# Side-chain replacements in a minibinder against a PhoU domain-containing protein

The target was a bacterial PhoU domain-containing protein, or possibly one domain of it. Its site consisted mostly of helical surface, along with an arginine in a loop.

Target sequence: MDTRKTILVYQYAERIKSELIIASDLLAKMLTLRGEQRKGAEKMMRSYLETLAREIKIAQNIEKSVNFVGAEKKVMEATGRLRLAQYSEINRCISEALSFITTSCQAAMEALEQEQLI

Starting minibinder, 92 residues: SDDDDDEAYDALLAALQEFIDAASAASHPGRKPSPEELKKLKKLFKAFLKAAEKADPSPEELEDLLAAIRGILKIKFAMSEDEVEEFFEEVQ

Backbone model:
Amino acid sequence: MDTRKTILVYQYAERIKSELIIASDLLAKMLTLRGEQRKGAEKMMRSYLETLAREIKIAQNIEKSVNFVGAEKKVMEATGRLRLAQYSEINRCISEALSFITTSCQAAMEALEQEQLI
Amino acid sequence: SDDDDDEAYDALLAALQEFIDAASAASHPGRKPSPEELKKLKKLFKAFLKAAEKADPSPEELEDLLAAIRGILKIKFAMSEDEVEEFFEEVQ
């Protein structure tokens, strides 16, 4: 994998990692709400997760990796779980997606470090 | 009545919000909490459990609120399943 592609993979993986952590924060805040505020927050949460899945899909155009594909699938599952009000399962999905993404972050960082040593 | 149930449940949600606010004040998402942050989170989780006892939410409602706390511990603070379990055991 060339250096330009590796840099882009690292940038995408770091951004997606942050967005997954934010997703967990937003879900927790949504769960403190009731009534119309809760309904609005659920719509925003759904939109956020759908946008995140699309961003991970775009990252695959740079490099189609098991980690980006796995993360996308988990975020897509989370949108289905949200529709079913299965909130602990959403957290599991986010956590599993995050594990895939951090694996990509580490791999890209190591590749960049080795190129600098050479 | 609905008002009485709402009041106790609102207090439970407020206790959860206090926990979330303390987690948001922590400076290092994706990293273990400091000992001071952990102590505050444990105190707030104990207050949450007391509010839950009073509100007596359904098992499903309680599980949803606990999912918020578990998500913060695992995702925001990078705690393992074992560390989350220890967190819960130390509060009880």
């Amino acid at each position: 994998m060339d250096t330009r592609k590796t840099i882009l993979v690292y940038q995408y993986a770091e951004r997606i990692k942050s967005e997954l952590i934010i997703a967990s924060d937003l879900l927790a805040k949504m769960l403190t709400l009731r009534g119309e505020q809760r309904k609005g927050a659920e719509k925003m949460m759904r939109s956020y997760l759908e946008t995140l899945a699309r961003e991970i899909k775009i990252a695959q155009n740079i490099e189609k990796s098991v980690n980006f594909v796995g993360a996308e699938k988990k975020v897509m599952e989370a949108t289905g779980r949200l529709r079913l009000a299965q909130y602990s399962e959403i957290n599991r999905c986010i956590s599993e997606a995050l594990s895939f993404i951090t694996t990509s972050c580490q791999a890209a960082m190591e590749a960049l470090e080795q190129e600098q040593l050479i | 009545s609905d008002d009485d149930d709402d009041e106790a449940y609102d207090a439970l949600l407020a206790a959860l919000q206090e926990f979330i606010d303390a987690a948001s004040a922590a400076s290092h998402p994706g990293r273990k909490p400091s000992p001071e942050e952990l102590k505050k989170l444990k105190k707030l989780f104990k207050a949450f459990l007391k509010a839950a006892e009073k509100a007596d939410p359904s098992p499903e409602e309680l599980e949803d609120l606990l999912a918020a706390i578990r998500g913060i511990l695992k995702i925001k603070f990078a705690m393992s399943e074992d560390e989350v379990e220890e967190f819960f055991e130390e509060v009880q």

At the start, the binder's first helix lay against target Ala28, Lys29, Thr32 and the loop residue Arg34. Its third helix met two stretches of the target, Ile21 to Ala28 and Tyr87 to Ser95. All structures and effects described here were computed, and no binding was measured. Each mutant was made from, and compared with, the best design so far, called the current lead.

Mutant 1. Q17D replaced a first-helix glutamine that hydrogen-bonded to target Thr32. The change was predicted to strengthen binding. Asp17 formed a salt bridge with target Lys29, as did binder Asp21 one turn away, so the benefit probably came from placing negative charge beside that lysine. This mutant became the current lead.

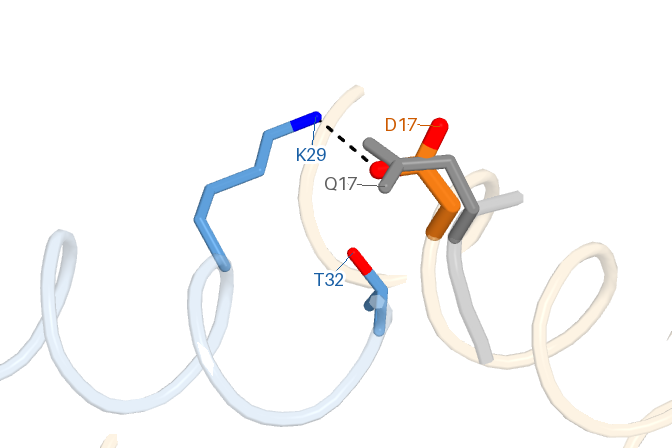
Q17D near target Lys29 and Thr32, with the old side chain gray, the new one orange and target residues blue. Here and below, any dashes link polar atoms that lie close in one sampled model; some don't hold up in repeat predictions, and the text doesn't count them.

Mutant 2. In the third helix, A67Y enlarged an alanine that touched target Ser88 and made a backbone hydrogen bond to Asn91. The result was a predicted loss. Tyr67 kept both interactions and binder Ile75 reached target Leu98, so the contacts did not explain the decline.

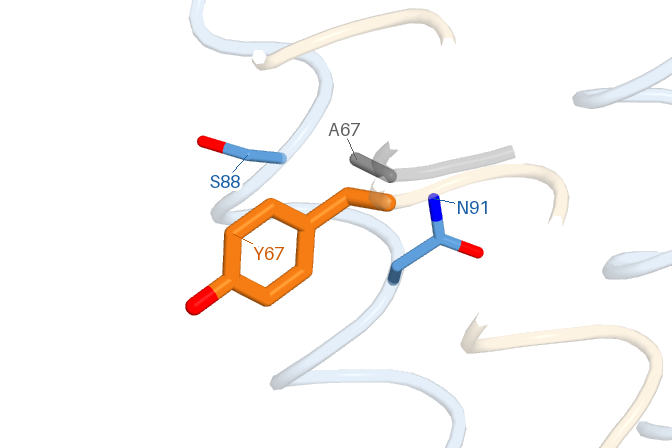
A67Y beside target Ser88 and Asn91.

Mutant 3. D21P put proline in place of a first-helix aspartate paired with target Lys29. It was predicted to weaken binding greatly. Pro21 made no lasting contact, binder Ile72 left target Ala28, and binder Ile75 exchanged target Ile94 and Ser95 for Leu98. Proline lacks the backbone NH that helices rely on and may have distorted this one.

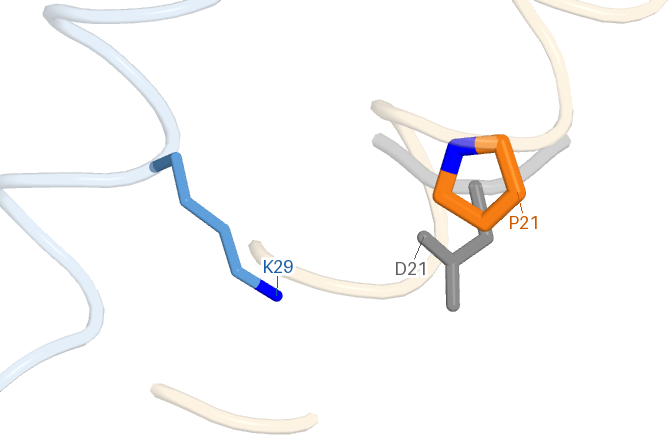
D21P with target Lys29.

Mutant 4. A67F placed phenylalanine where the binder's alanine met target Ser88 and Asn91. Predicted binding weakened, although both contacts survived. Since tyrosine had behaved alike, an aromatic ring may have been too bulky here.

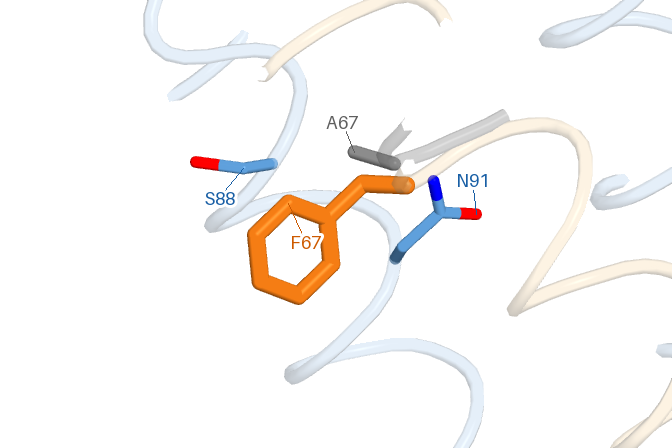
A67F next to target Ser88 and Asn91.

Mutant 5. L16W replaced a first-helix leucine resting against target Thr32. A large predicted loss followed. The binder could not be placed reliably on the target, leaving no new contacts to interpret. Tryptophan perhaps did not fit the space that leucine occupied.

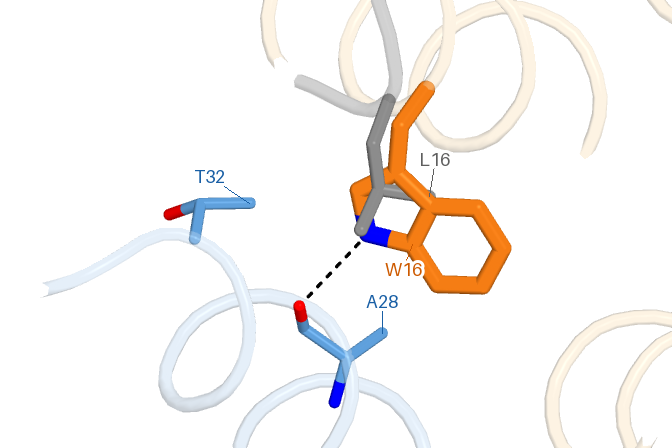
L16W with target Ala28 and Thr32.

Mutant 6. G71V added a side chain to a third-helix glycine that only grazed target Ser24 and Asn91 in the current lead. This was predicted to weaken binding. Val71 leaned on Asn91 and some contacts appeared nearby, but the hydrogen bond from binder Ala67 to Asn91 disappeared, as did packing against target Ser24 and Ala28. The branched side chain may have wedged the helices apart.

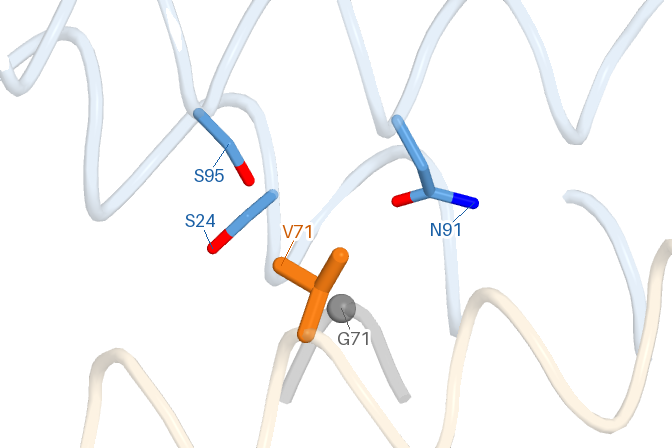
G71V among target Ser24, Asn91 and Ser95.

Mutant 7. I20V shortened a first-helix isoleucine lying against target Ala28 and Lys29. It brought a predicted gain. Val20 kept both partners, while binder Ala67 reached target Tyr87, binder Ala68 reached target Leu31, and binder Gly71 recovered a backbone hydrogen bond to target Ser24. Although Ile75 lost target Ser95, the smaller side chain seemed to let the third helix settle closer. The current lead now carried Q17D and I20V.

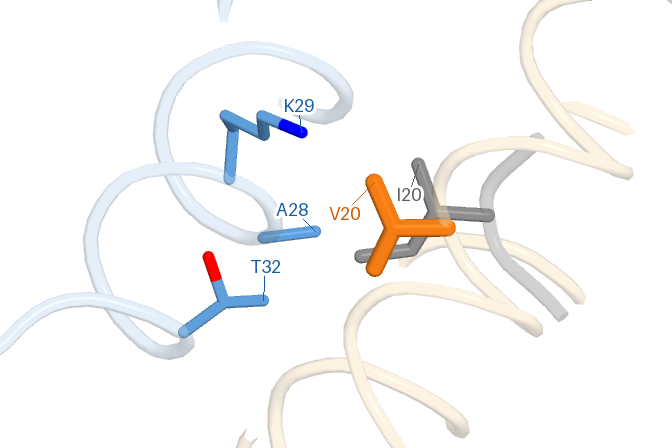
I20V alongside target Ala28, Lys29 and Thr32.

Mutant 8. D21L exchanged one of the binder aspartates bridging to target Lys29 for leucine. Predicted binding was essentially unchanged, and the replacement was not kept. Leu21 found no stable partner, so this salt bridge appeared dispensable, perhaps because Asp17 still paired with the lysine. That pointed to backbone disruption as the likelier problem with proline.

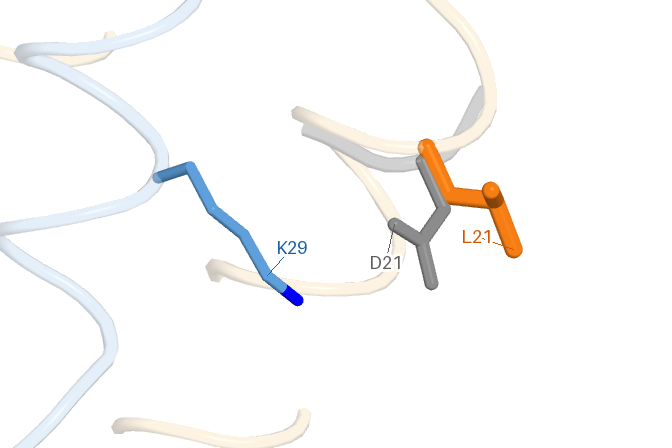
D21L near target Lys29.

Mutant 9. D10F replaced the first-helix aspartate that formed a salt bridge with target Arg34. The predicted loss was large. Phe10 lay against the arginine, and third-helix contacts with target Leu31, Tyr87 and Asn91 were reduced. An aromatic ring was apparently a poor substitute for the charge pair.

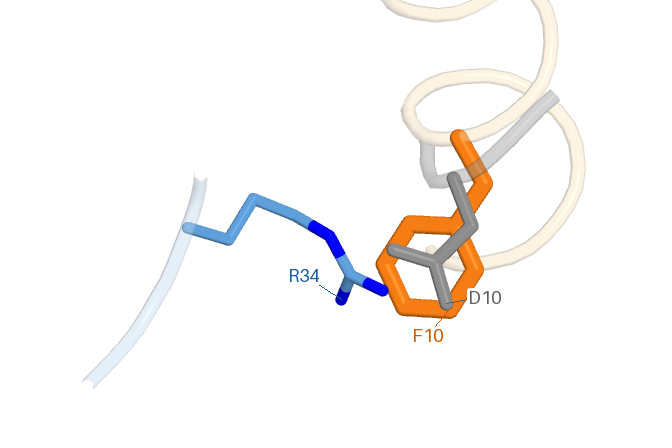
D10F beside target Arg34.

Mutant 10. A47S altered a second-helix alanine that had no consistent contact with the target. It was predicted to weaken binding. Ser47 made no such contact either, yet binder Val20, Ala67 and Ala68 lost target Lys29, Tyr87 and Leu31, respectively. The effect was presumably indirect, as serine is more polar and less helix-favoring than alanine.

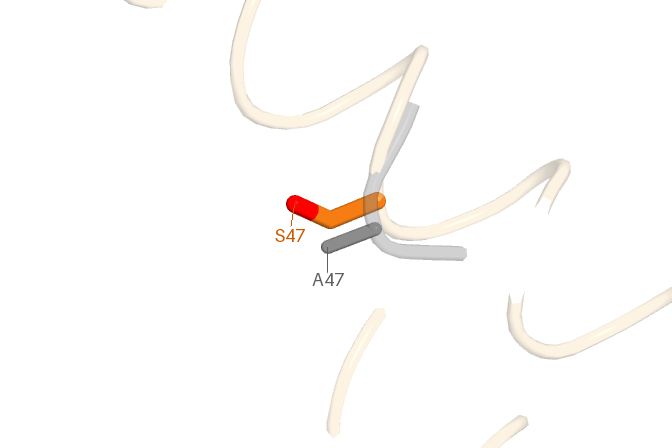
A47S, with no target residue near enough to draw.

Mutant 11. L16Y substituted tyrosine for the binder leucine touching target Thr32. Predicted binding fell sharply. Tyr16 contacted target Ala28, Leu31 and Thr32 and hydrogen-bonded to the Ala28 backbone. However, binder Ala67 lost target Tyr87 and its bond to Asn91, and binder Ala68 left Ala28, suggesting that the ring displaced the third helix.

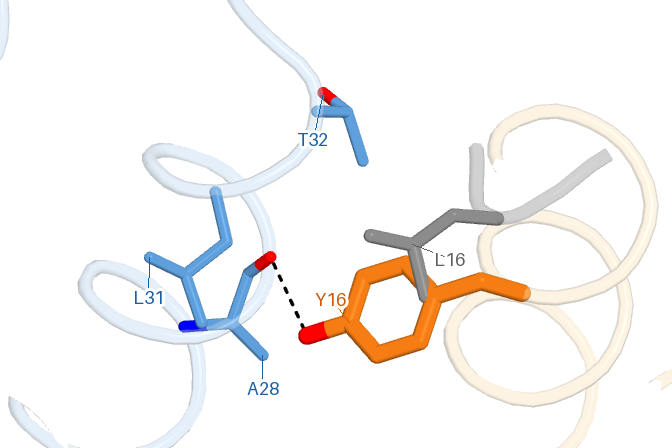
L16Y among target Ala28, Leu31 and Thr32.

Mutant 12. G71H replaced the binder glycine whose backbone now hydrogen-bonded to target Ser24. The outcome was a predicted loss. His71 hydrogen-bonded to target Ser24 and Ser95 and touched Asn91 and Ile94, but binder Ala67 left target Tyr87, and binder Ala68 left target Ala28 and Leu31. As with valine, added bulk probably prevented close packing nearby.

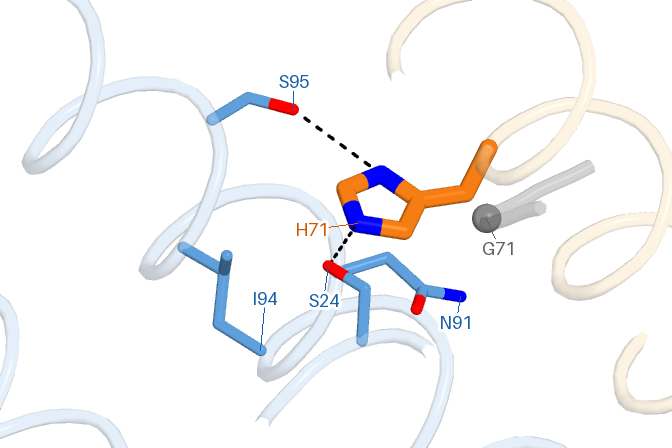
G71H with target Ser24, Asn91, Ile94 and Ser95.

Mutant 13. V20E introduced glutamate where the binder's valine met target Ala28 and Lys29. It was predicted to weaken binding substantially. Glu20 sat near target Asp25, where like charges probably repelled. Binder Asp10 and Leu13 lost target Arg34 and binder Leu16 lost target Thr32, while new salt bridges from binder Glu61 and Asp64 evidently did not compensate.

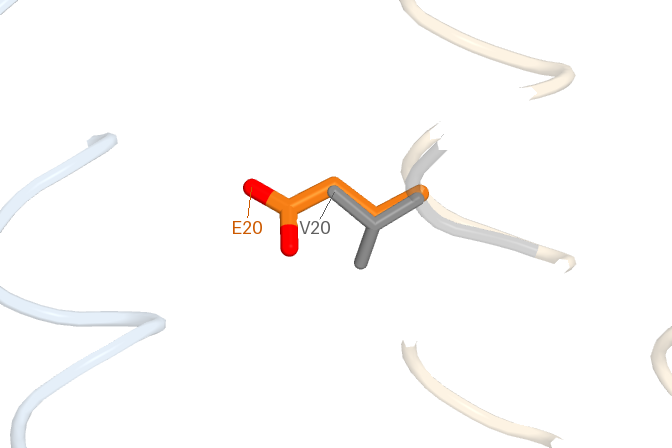
V20E, with the old binder overlaid on the new pose and no target residue close enough to draw.

Mutant 14. D64F replaced a third-helix aspartate that rested on target Tyr87. This produced a large predicted loss. The binder adopted a different pose, with Phe64 among target Leu26, Lys29, Met30, Leu33, Ala41 and Met45. The ring may have favored this mostly nonpolar patch at the expense of the original interface.

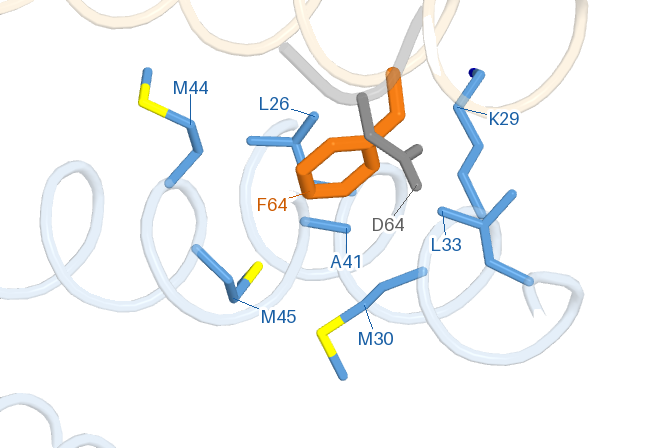
D64F near target Leu26, Lys29, Met30, Leu33, Ala41, Met44 and Met45, with the old binder overlaid on the new pose.

Mutant 15. Y9D put aspartate in place of the first-helix tyrosine lying against target Arg34. Binding was predicted to be much weaker. Despite its opposite charge, Asp9 scarcely reached the arginine, and the third-helix contacts gained with I20V vanished. The position seemed to need tyrosine's reach and broad surface.

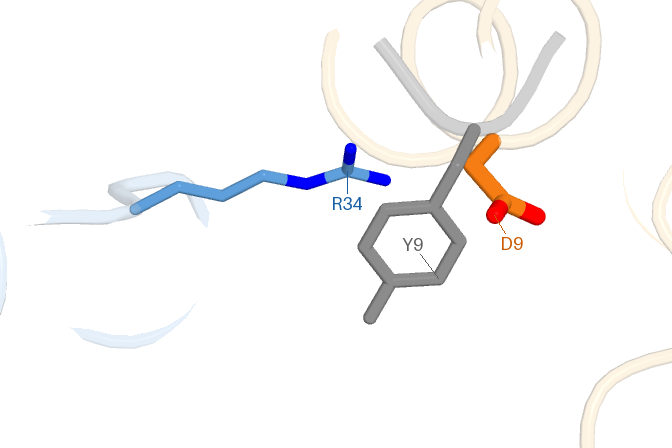
Y9D next to target Arg34.

Mutant 16. I75L changed the branching of a third-helix residue touching target Ile21, Ser24, Asn91 and Ile94. A predicted loss resulted. Leu75 traded Asn91 for target Ser95 and Leu98, while binder Ala67 shifted its packing from target Tyr87 to Asn91 and binder Ala68 left target Leu31. Leucine's shape may have seated the helix less well.

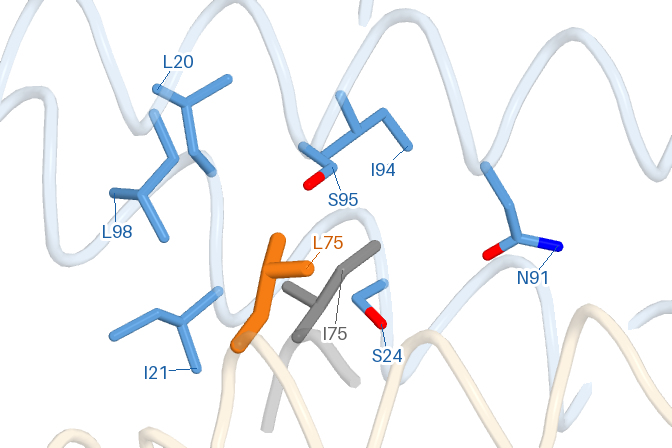
I75L among target Leu20, Ile21, Ser24, Asn91, Ile94, Ser95 and Leu98.

Mutant 17. L16H placed histidine where the binder's leucine contacted target Thr32. It was predicted to weaken binding greatly. His16 touched target Ala28 and Thr32, but the third helix again gave up the contacts gained with I20V. All three rings tried here had fared poorly, suggesting that the space suited leucine's aliphatic shape.

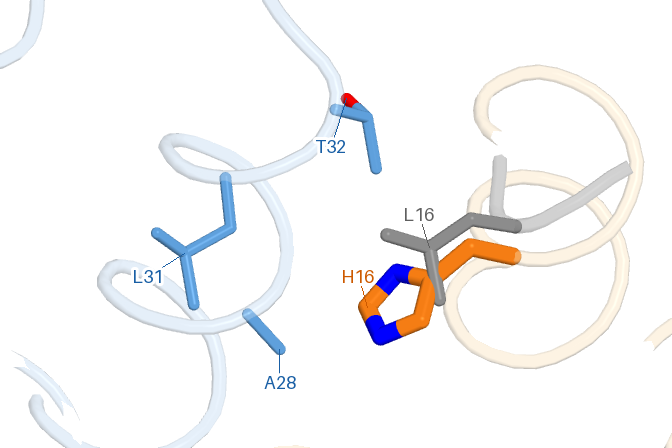
L16H beside target Ala28, Leu31 and Thr32.

The best design overall carried Q17D and I20V. It showed a large predicted gain over the start, and its interface was modelled with confidence.

Final sequence: SDDDDDEAYDALLAALDEFVDAASAASHPGRKPSPEELKKLKKLFKAFLKAAEKADPSPEELEDLLAAIRGILKIKFAMSEDEVEEFFEEVQ

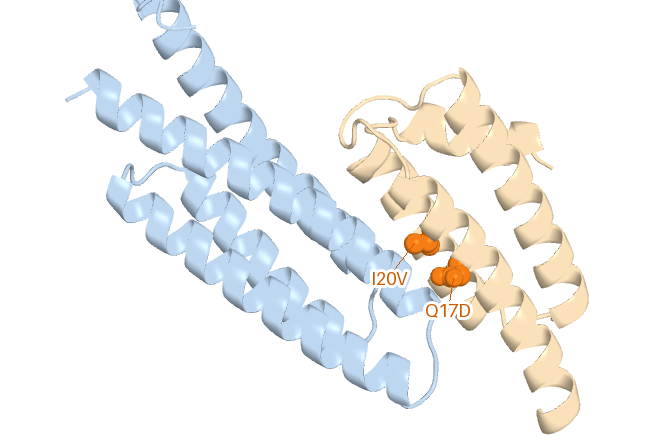
The final complex, with the target pale blue, the binder pale orange and the side chains changed from the start as orange spheres.

On the binder's first helix, the predictions favored acids facing the target's basic residues: Asp10 for Arg34 and Asp17 for Lys29. Binder Tyr9 and Leu13 supplied packing around Arg34, Leu16 covered target Thr32, and a compact, nonpolar Val20 suited target Ala28 and Lys29. Position 21 tolerated leucine in place of its acid.

On the third helix, the favored design kept Ala67, Ala68 and Gly71 small, apparently allowing a close approach. They were flanked by Asp64 against target Tyr87, a branched Ile75 between target Ile21 and Ile94, and Lys76 paired with target Asp25. Binder Leu13, Ala68, Ile72 and Lys76 all made contacts but were never varied.

The predictions disfavored rings at binder positions 10, 16, 64 and 67, added bulk at 71, acids at 9 and 20, proline at 21, serine at 47 and leucine at 75. Extra contacts at one residue often came at the cost of others, and predicted binding was best served by side chains that let both helices rest on the target together.